# Reshaping a minibinder against the acetylase RimI

We start with a 67-residue helical minibinder that rests its second and third helices against RimI, the ribosomal protein S18 acetylase from Micromonosporaceae.

Target sequence: MVDVRLEPMTEDEYKPWREAVEVQYAESIAASGRSAEDAARQSAEAYAQLLPDESATPGHHFWYAYDSDRQDGDRQESDRQDGDGRDGDGQEGDRQDRDDHRGGDRRVGFLWVKVTDNAAFIYNIAVEPDVRRSGYGRAIMLAAERWCRDNALTRIGLHVFAHNTGARALYEQLGFLETGRNLAKNL

Starting binder: QSYYELIYDLVQELLEESGGDVMKVYNQFMDLIKELAKEDEELAKELKKAVSEIFIAWVNASSNLDD

Computed backbone of the complex, before any changes:
């Protein structure tokens, strides 16, 4: 239903994002029994090791996702492209490109992929909290698949835990096959 | 034969024993690696790298899509 556009993160966008995911990981470590200082140090070391060149780390790709269907059948684009100049939009001096929008499109999530050889692996995918349950998660997954095909990648994968039946159902609907990496044994 | 695959298998077993507490298993591995570093610093470094890569991806997967 909805559609998204993936835009590579700029360095100015990557830095605050990178700090935020490091903090979130540290919070997970701390919740499991570490002090906040130890958790922050461990998270910083893990991310420095994983992303030694930050956004330029080979094989790693980072995007923000934007809603490309922003008005349920975007009639305004055809009106604007008629070459009328700027009559009708009295706010031409407003800076709409400095927040979580790009060209009027709302930022709805992000995607982090690592590519090795001909395969992609999703390290993180998220939908912004205020637009969850609107189909954007599926739309970002489909955009990731399109990107992979456009870059001649032949496989896309991710981790999923056995107890997360909702996510597993979504991924099965998208054509993912579970490999042997998600095994569990009841005793 | 890689340390990634070995660590992955051990993580799965520990997750079943811990009731699926991903970060508790992470901390157990990091403590074991810290002790290993006293005997074999280069091996400990390689194992820490594999553990960090696995667990960052898994923590992200546990807080996956809402849809």
């Amino acid at each position: 239903m909805v559609d998204v556009r993936l835009e590579p993160m700029t360095e100015d966008e990557y830095k605050p994002w990178r700090e935020a995911v490091e903090v979130q990981y540290a919070e997970s470590i701390a919740a499991s029994g570490r002090s906040a200082e130890d958790a922050a140090r461990q998270s910083a070391e893990a991310y420095a090791q994983l992303l030694p060149d930050e956004s330029a780390t080979p094989g790693h790709h980072f995007w923000y996702a934007y809603d490309s269907d922003r008005q349920d059948g975007d009639r305004q684009e055809s009106d604007r492209q008629d070459g009328d100049g700027r009559d009708g939009d009295g706010q031409e001096g407003d800076r709409q490109d400095r927040d979580d929008h790009r060209g009027g499109d709302r930022r709805v999530g992000f995607l982090w992929v690592k590519v090795t050889d001909n395969a992609a692996f999703i390290y993180n995918i998220a939908v912004e909290p205020d637009v969850r349950r609107s189909g954007y998660g599926r739309a970002i997954m489909l955009a990731a698949e399109r990107w992979c095909r456009d870059n001649a990648l032949t496989r896309i994968g991710l981790h999923v835990f056995a107890h997360n039946t909702g996510a597993r159902a979504l991924y099965e609907q998208l054509g993912f096959l579970e490999t042997g990496r998600n095994l569990a044994k009841n005793l | 034969q890689s340390y990634y695959e070995l660590i992955y298998d051990l993580v799965q077993e520990l997750l079943e024993e811990s009731g699926g507490d991903v970060m508790k298993v992470y901390n157990q591995f990091m403590d074991l690696i810290k002790e290993l570093a006293k005997e074999d610093e280069e091996l400990a470094k390689e194992l820490k790298k594999a553990v960090s890569e696995i667990f960052i991806a898994w923590v992200n997967a546990s807080s996956n899509l809402d849809d």

On the binder's third helix, Ile56 sits in a largely hydrophobic patch, and Glu53 pairs with target Lys114. The second helix meets the target around Ser28 and Arg34. Every structure and binding outcome here is computed, not measured. Each candidate is built on the best design so far, which we call the template.

## E16Q and F55V

Binder Glu16, in the first helix, has no lasting partner, and Phe55, in the third, grazes target Tyr25. With both substitutions, predicted affinity holds about level, so we keep the template. Gln16 meets target Asn182 and Val55 rests on Tyr25, without apparent net benefit.

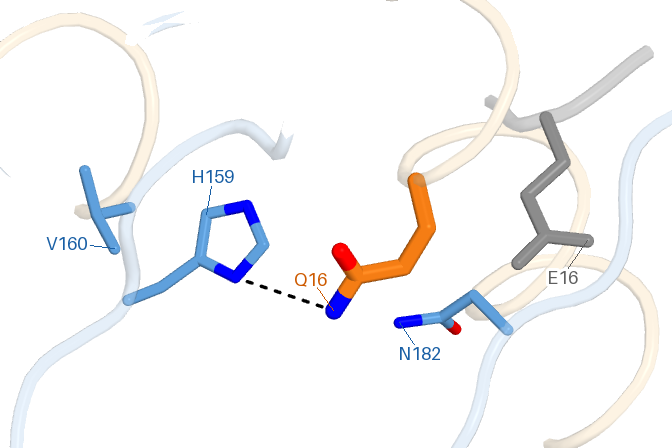
E16Q near target His159, Val160 and Asn182 (blue), with the old side chain (gray) overlaid on the pose of the new (orange). These views use one predicted model apiece and draw its polar contacts as dashes; a bond that most other predictions lack is treated as absent in the text.

## I56P

Binder Ile56 nestles among target Tyr25, Ala46, Tyr47, Leu50 and Trp112. Proline here comes out behind in the prediction. We have no reliable pose, but proline probably disturbs the helix and fills the patch poorly.

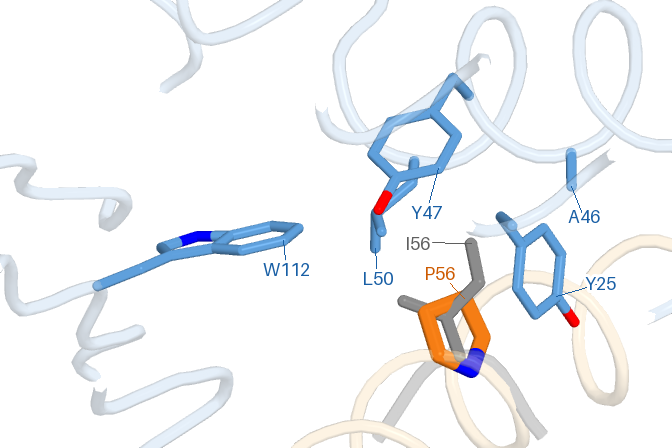
I56P with target Tyr25, Ala46, Tyr47, Leu50 and Trp112.

## M30R and S52M

Met30, on the binder's second helix, brushes target Arg34, while Ser52, on the third, lies against target Ala46. Predicted affinity falls sharply, and the pose is uncertain. Charge repulsion at position 30 or crowding at 52 could be responsible.

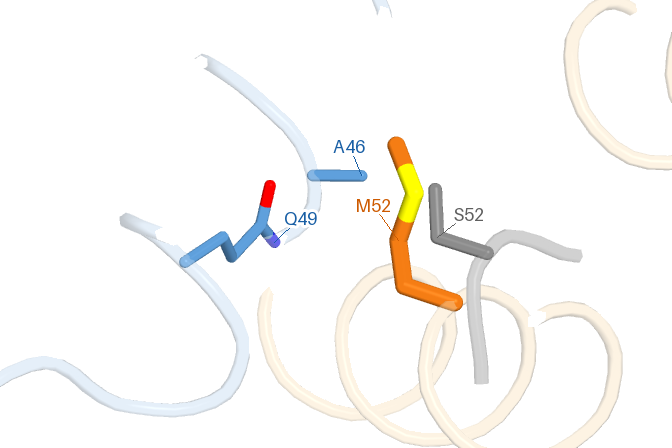
S52M beside target Ala46 and Gln49.

## K48E

Next we reverse the charge of binder Lys48, a third-helix residue skimming target Glu45 and Gln49. The prediction is essentially unchanged, and the template stays. Glu48 leans on Gln49 but approaches the like-charged Glu45; a new salt bridge between binder Glu16 and target Arg181 may compensate.

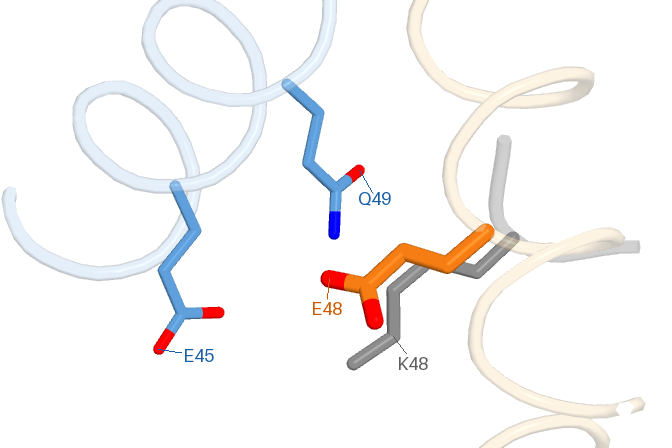
K48E beside target Glu45 and Gln49.

## E53D and A57G

Besides pairing with target Lys114, binder Glu53 touches target Leu50 and hydrogen-bonds to Tyr123. A turn along, binder Ala57 grazes target Phe121 and Tyr123. This candidate is inferior by the score. Asp53 keeps the other contacts but loses the salt bridge, presumably for lack of reach. Glycine may also loosen the helix.

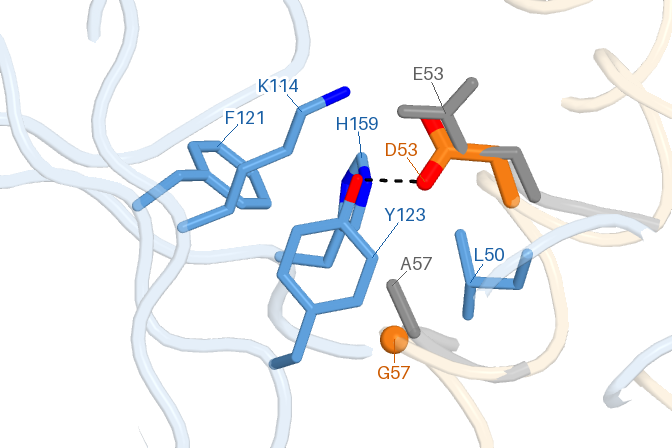
E53D and A57G with target Leu50, Lys114, Phe121, Tyr123 and His159.

## M30Y and L65N

Binder Met30 has only its glancing contact with target Arg34, while Leu65, in the tail, lies on target Ile125, Gly137 and Tyr171. The pair comes out ahead in the prediction and becomes our template. Tyr30 settles against target Gln42, and Asn65 has no steady partner. The new aromatic contact may outweigh the lost tail contacts, though we cannot separate the two substitutions.

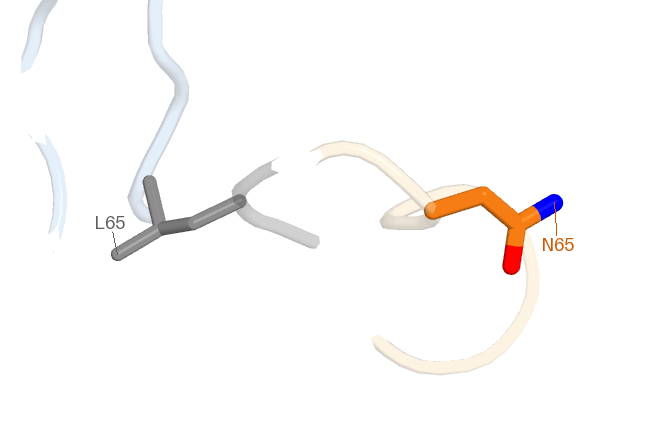
L65N, with the old binder overlaid on the new pose and no target residue near enough to draw.

## A57I and D67Q

Binder Ala57 now rests on target Tyr123, and the terminal Asp67 just reaches target Ala167. Predicted affinity rises, so we carry both substitutions forward. Ile57 spans target Phe121 and Tyr123, while Gln67 meets target Ala167 and Leu170. Fuller packing at either site could explain the gain.

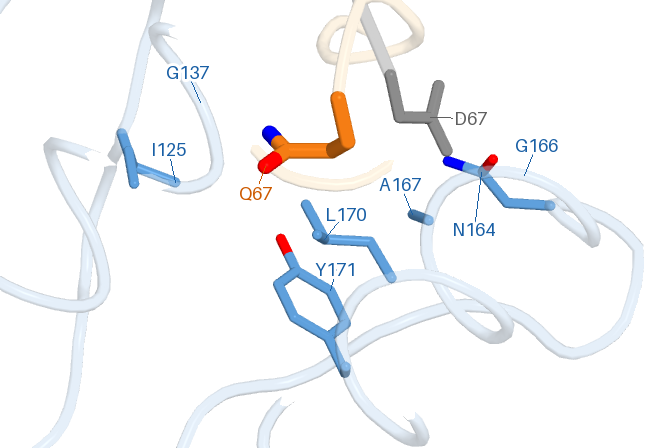
D67Q among target residues including Ala167, Leu170 and Tyr171.

## E53K and F55M

We return to binder Glu53, partner of target Lys114, and Phe55, at the edge of target Tyr25. This pair is predicted to weaken binding greatly. Met55 still only grazes Tyr25, but Lys53 loses both the salt bridge and the hydrogen bond to target Tyr123. A positive charge near Lys114 is the likelier culprit.

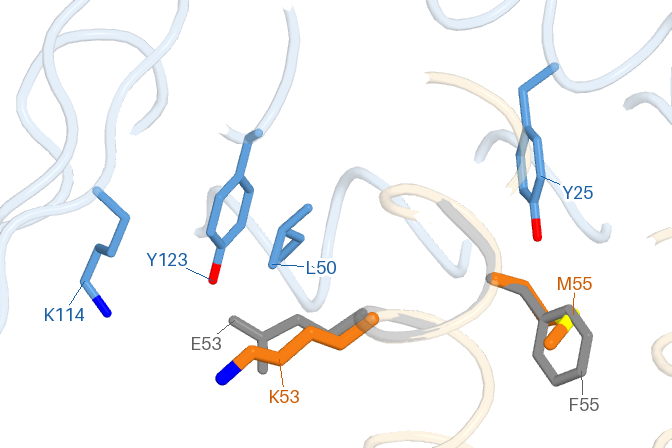
E53K and F55M with target Tyr25, Leu50, Lys114 and Tyr123.

## Y8D and E53G

Tyr8, on the binder's first helix, hydrogen-bonds to target His159, Asn182 and the Arg181 backbone; Glu53 holds target Lys114 and Tyr123. The candidate comes out far behind in the prediction. Asp8 finds no stable contact, and Gly53 hardly reaches the target. Stripping two polar anchors together probably explains the drop.

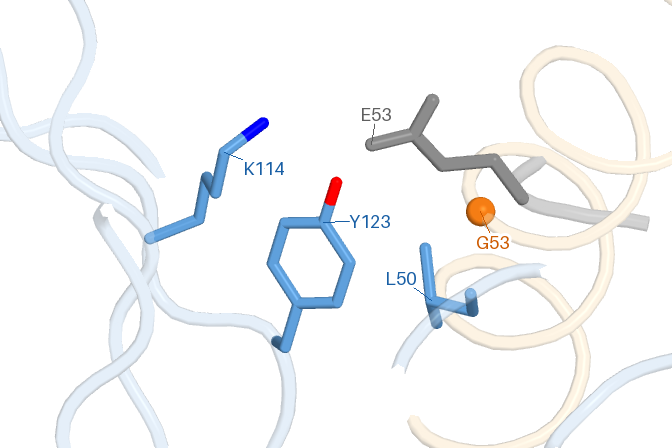
E53G with target Leu50, Lys114 and Tyr123.

## F55L

Now binder Phe55, with its light touch on target Tyr25, changes alone. Predicted affinity falls. Leu55 touches Tyr25 just as lightly, so the local contacts do not explain this. Binder Tyr8 loses contacts with target His159 and Arg181, which suggests an indirect effect.

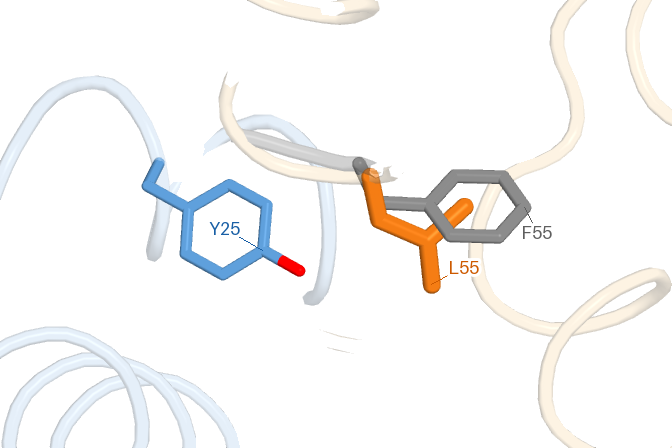
F55L beside target Tyr25.

## N27S and I57F

Asn27, on the binder's second helix, hydrogen-bonds to target Ser32 and Arg34, and Ile57 covers target Phe121 and Tyr123. By the score, the result is far inferior. Ser27 keeps Arg34 but loses Ser32, while Phe57 trades Phe121 for target His159. Binder Tyr8 loses its bond to that histidine, perhaps displaced by the larger ring.

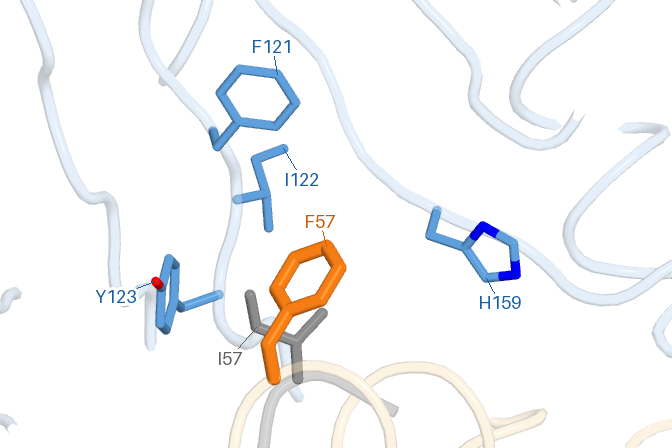
I57F with target Phe121, Ile122, Tyr123 and His159.

## M23A and V59Y

From neighboring helices, binder Met23 contacts target Ser28, Ile29 and Ser32, and Val59 contacts target Tyr25 and Ser28. These substitutions are predicted to strengthen binding, and both enter the template. Ala23 retains only Ser28. Tyr59 keeps both partners and adds a hydrogen bond to the backbone of target Gln24. Shrinking one side chain may make room for the other.

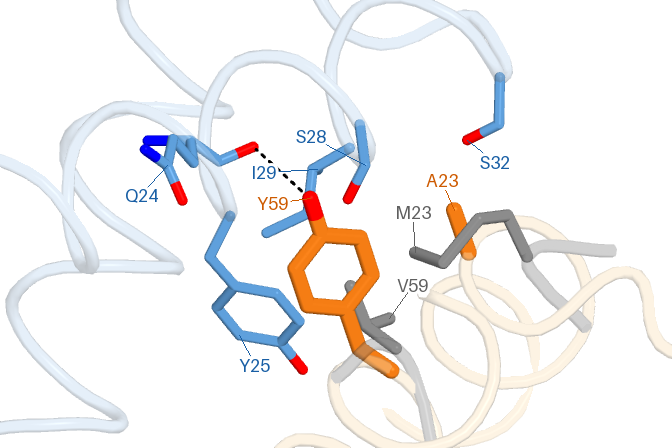
M23A and V59Y with target Gln24, Tyr25, Ser28, Ile29 and Ser32.

## N27E and D66F

In this template, binder Asn27 engages target Arg34 and Gln42, and the tail's Asp66 lies on target Arg132. Predicted affinity falls steeply. Yet Glu27 forms a salt bridge with Arg34, and Phe66 lodges among target residues including Ile125, Leu170 and Tyr171. The cost may lie elsewhere, since the first helix loses contacts with target Arg181 and Asn182.

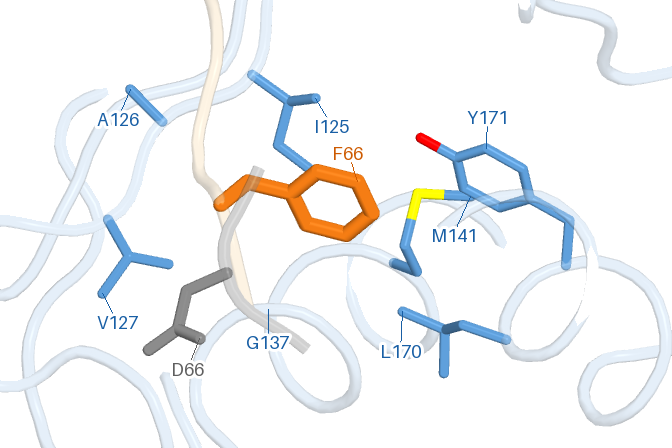
D66F among target residues including Ile125, Ala126, Leu170 and Tyr171.

## Y26R and I56Q

Binder Tyr26, on the second helix, leans on target Ile29, and Ile56 fills its hydrophobic patch. The prediction puts this candidate far behind. Arg26 adds hydrogen bonds to target Tyr25 and Gln42. Gln56 bonds to target Tyr47 but lets go of Ala46 and Trp112. The new bonds probably cannot repay burying polar groups.

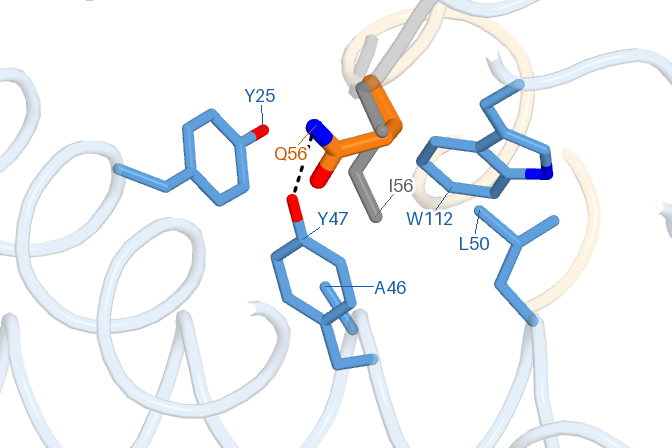
I56Q with target Tyr25, Ala46, Tyr47, Leu50 and Trp112.

## W58F

Binder Trp58, on the third helix, lies against target His159 and Phe161. Phenylalanine is superior by the score, and we keep it. It holds the same partners, while binder Ile57 shifts from target His159 to Phe121. The smaller ring may let the helix seat more comfortably.

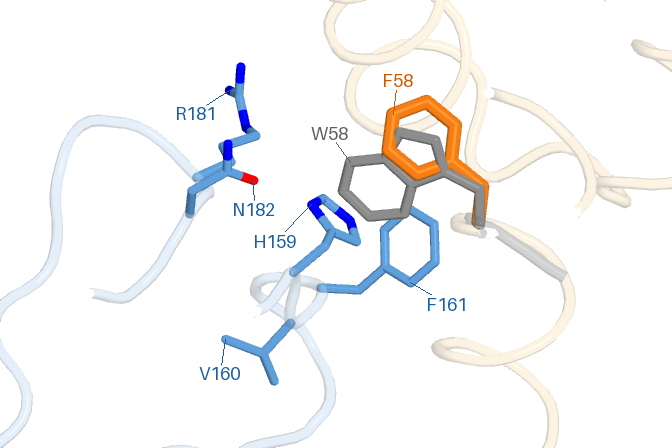
W58F among target residues including His159, Phe161 and Arg181.

## What RimI wants from a binder

That last candidate is our best, far ahead of the start in the prediction and with a confidently modelled interface. It carries M23A, M30Y, A57I, W58F, V59Y, L65N and D67Q.

Final binder: QSYYELIYDLVQELLEESGGDVAKVYNQFYDLIKELAKEDEELAKELKKAVSEIFIIFYNASSNNDQ

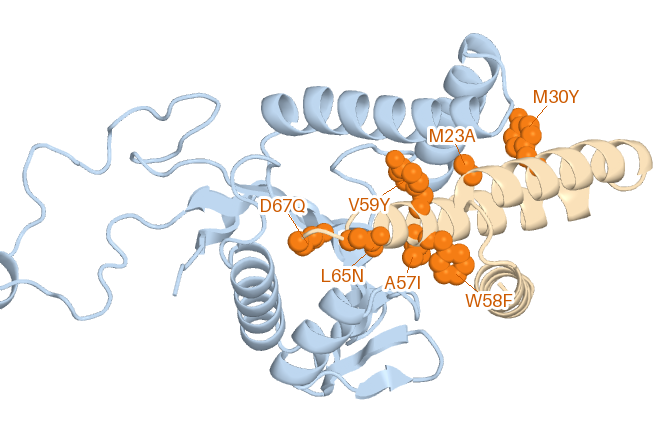
The final complex, with the target pale blue, the binder pale orange and the substituted side chains as orange spheres.

The predictions favor an interface built on the binder's third helix: hydrophobic Ile56 in the patch around target Tyr47 and Trp112, and Glu53 with the charge and length to reach target Lys114. Phenylalanine is preferred to tryptophan at 58, the only gain traced to a single substitution, and to leucine at 55.

Paired substitutions also favor isoleucine at binder position 57, tyrosine at 59 with alanine at 23, and tyrosine at 30, with neutral polar residues at 65 and 67. Binder Tyr8 and Asn27 supply flanking hydrogen bonds that appear worth keeping.

The predictions discourage proline at 56. With less certainty, because other substitutions came along, they discourage a polar residue there, a shortened or positive side chain at 53, methionine at 52, phenylalanine at 57, and arginine at 26 or 30.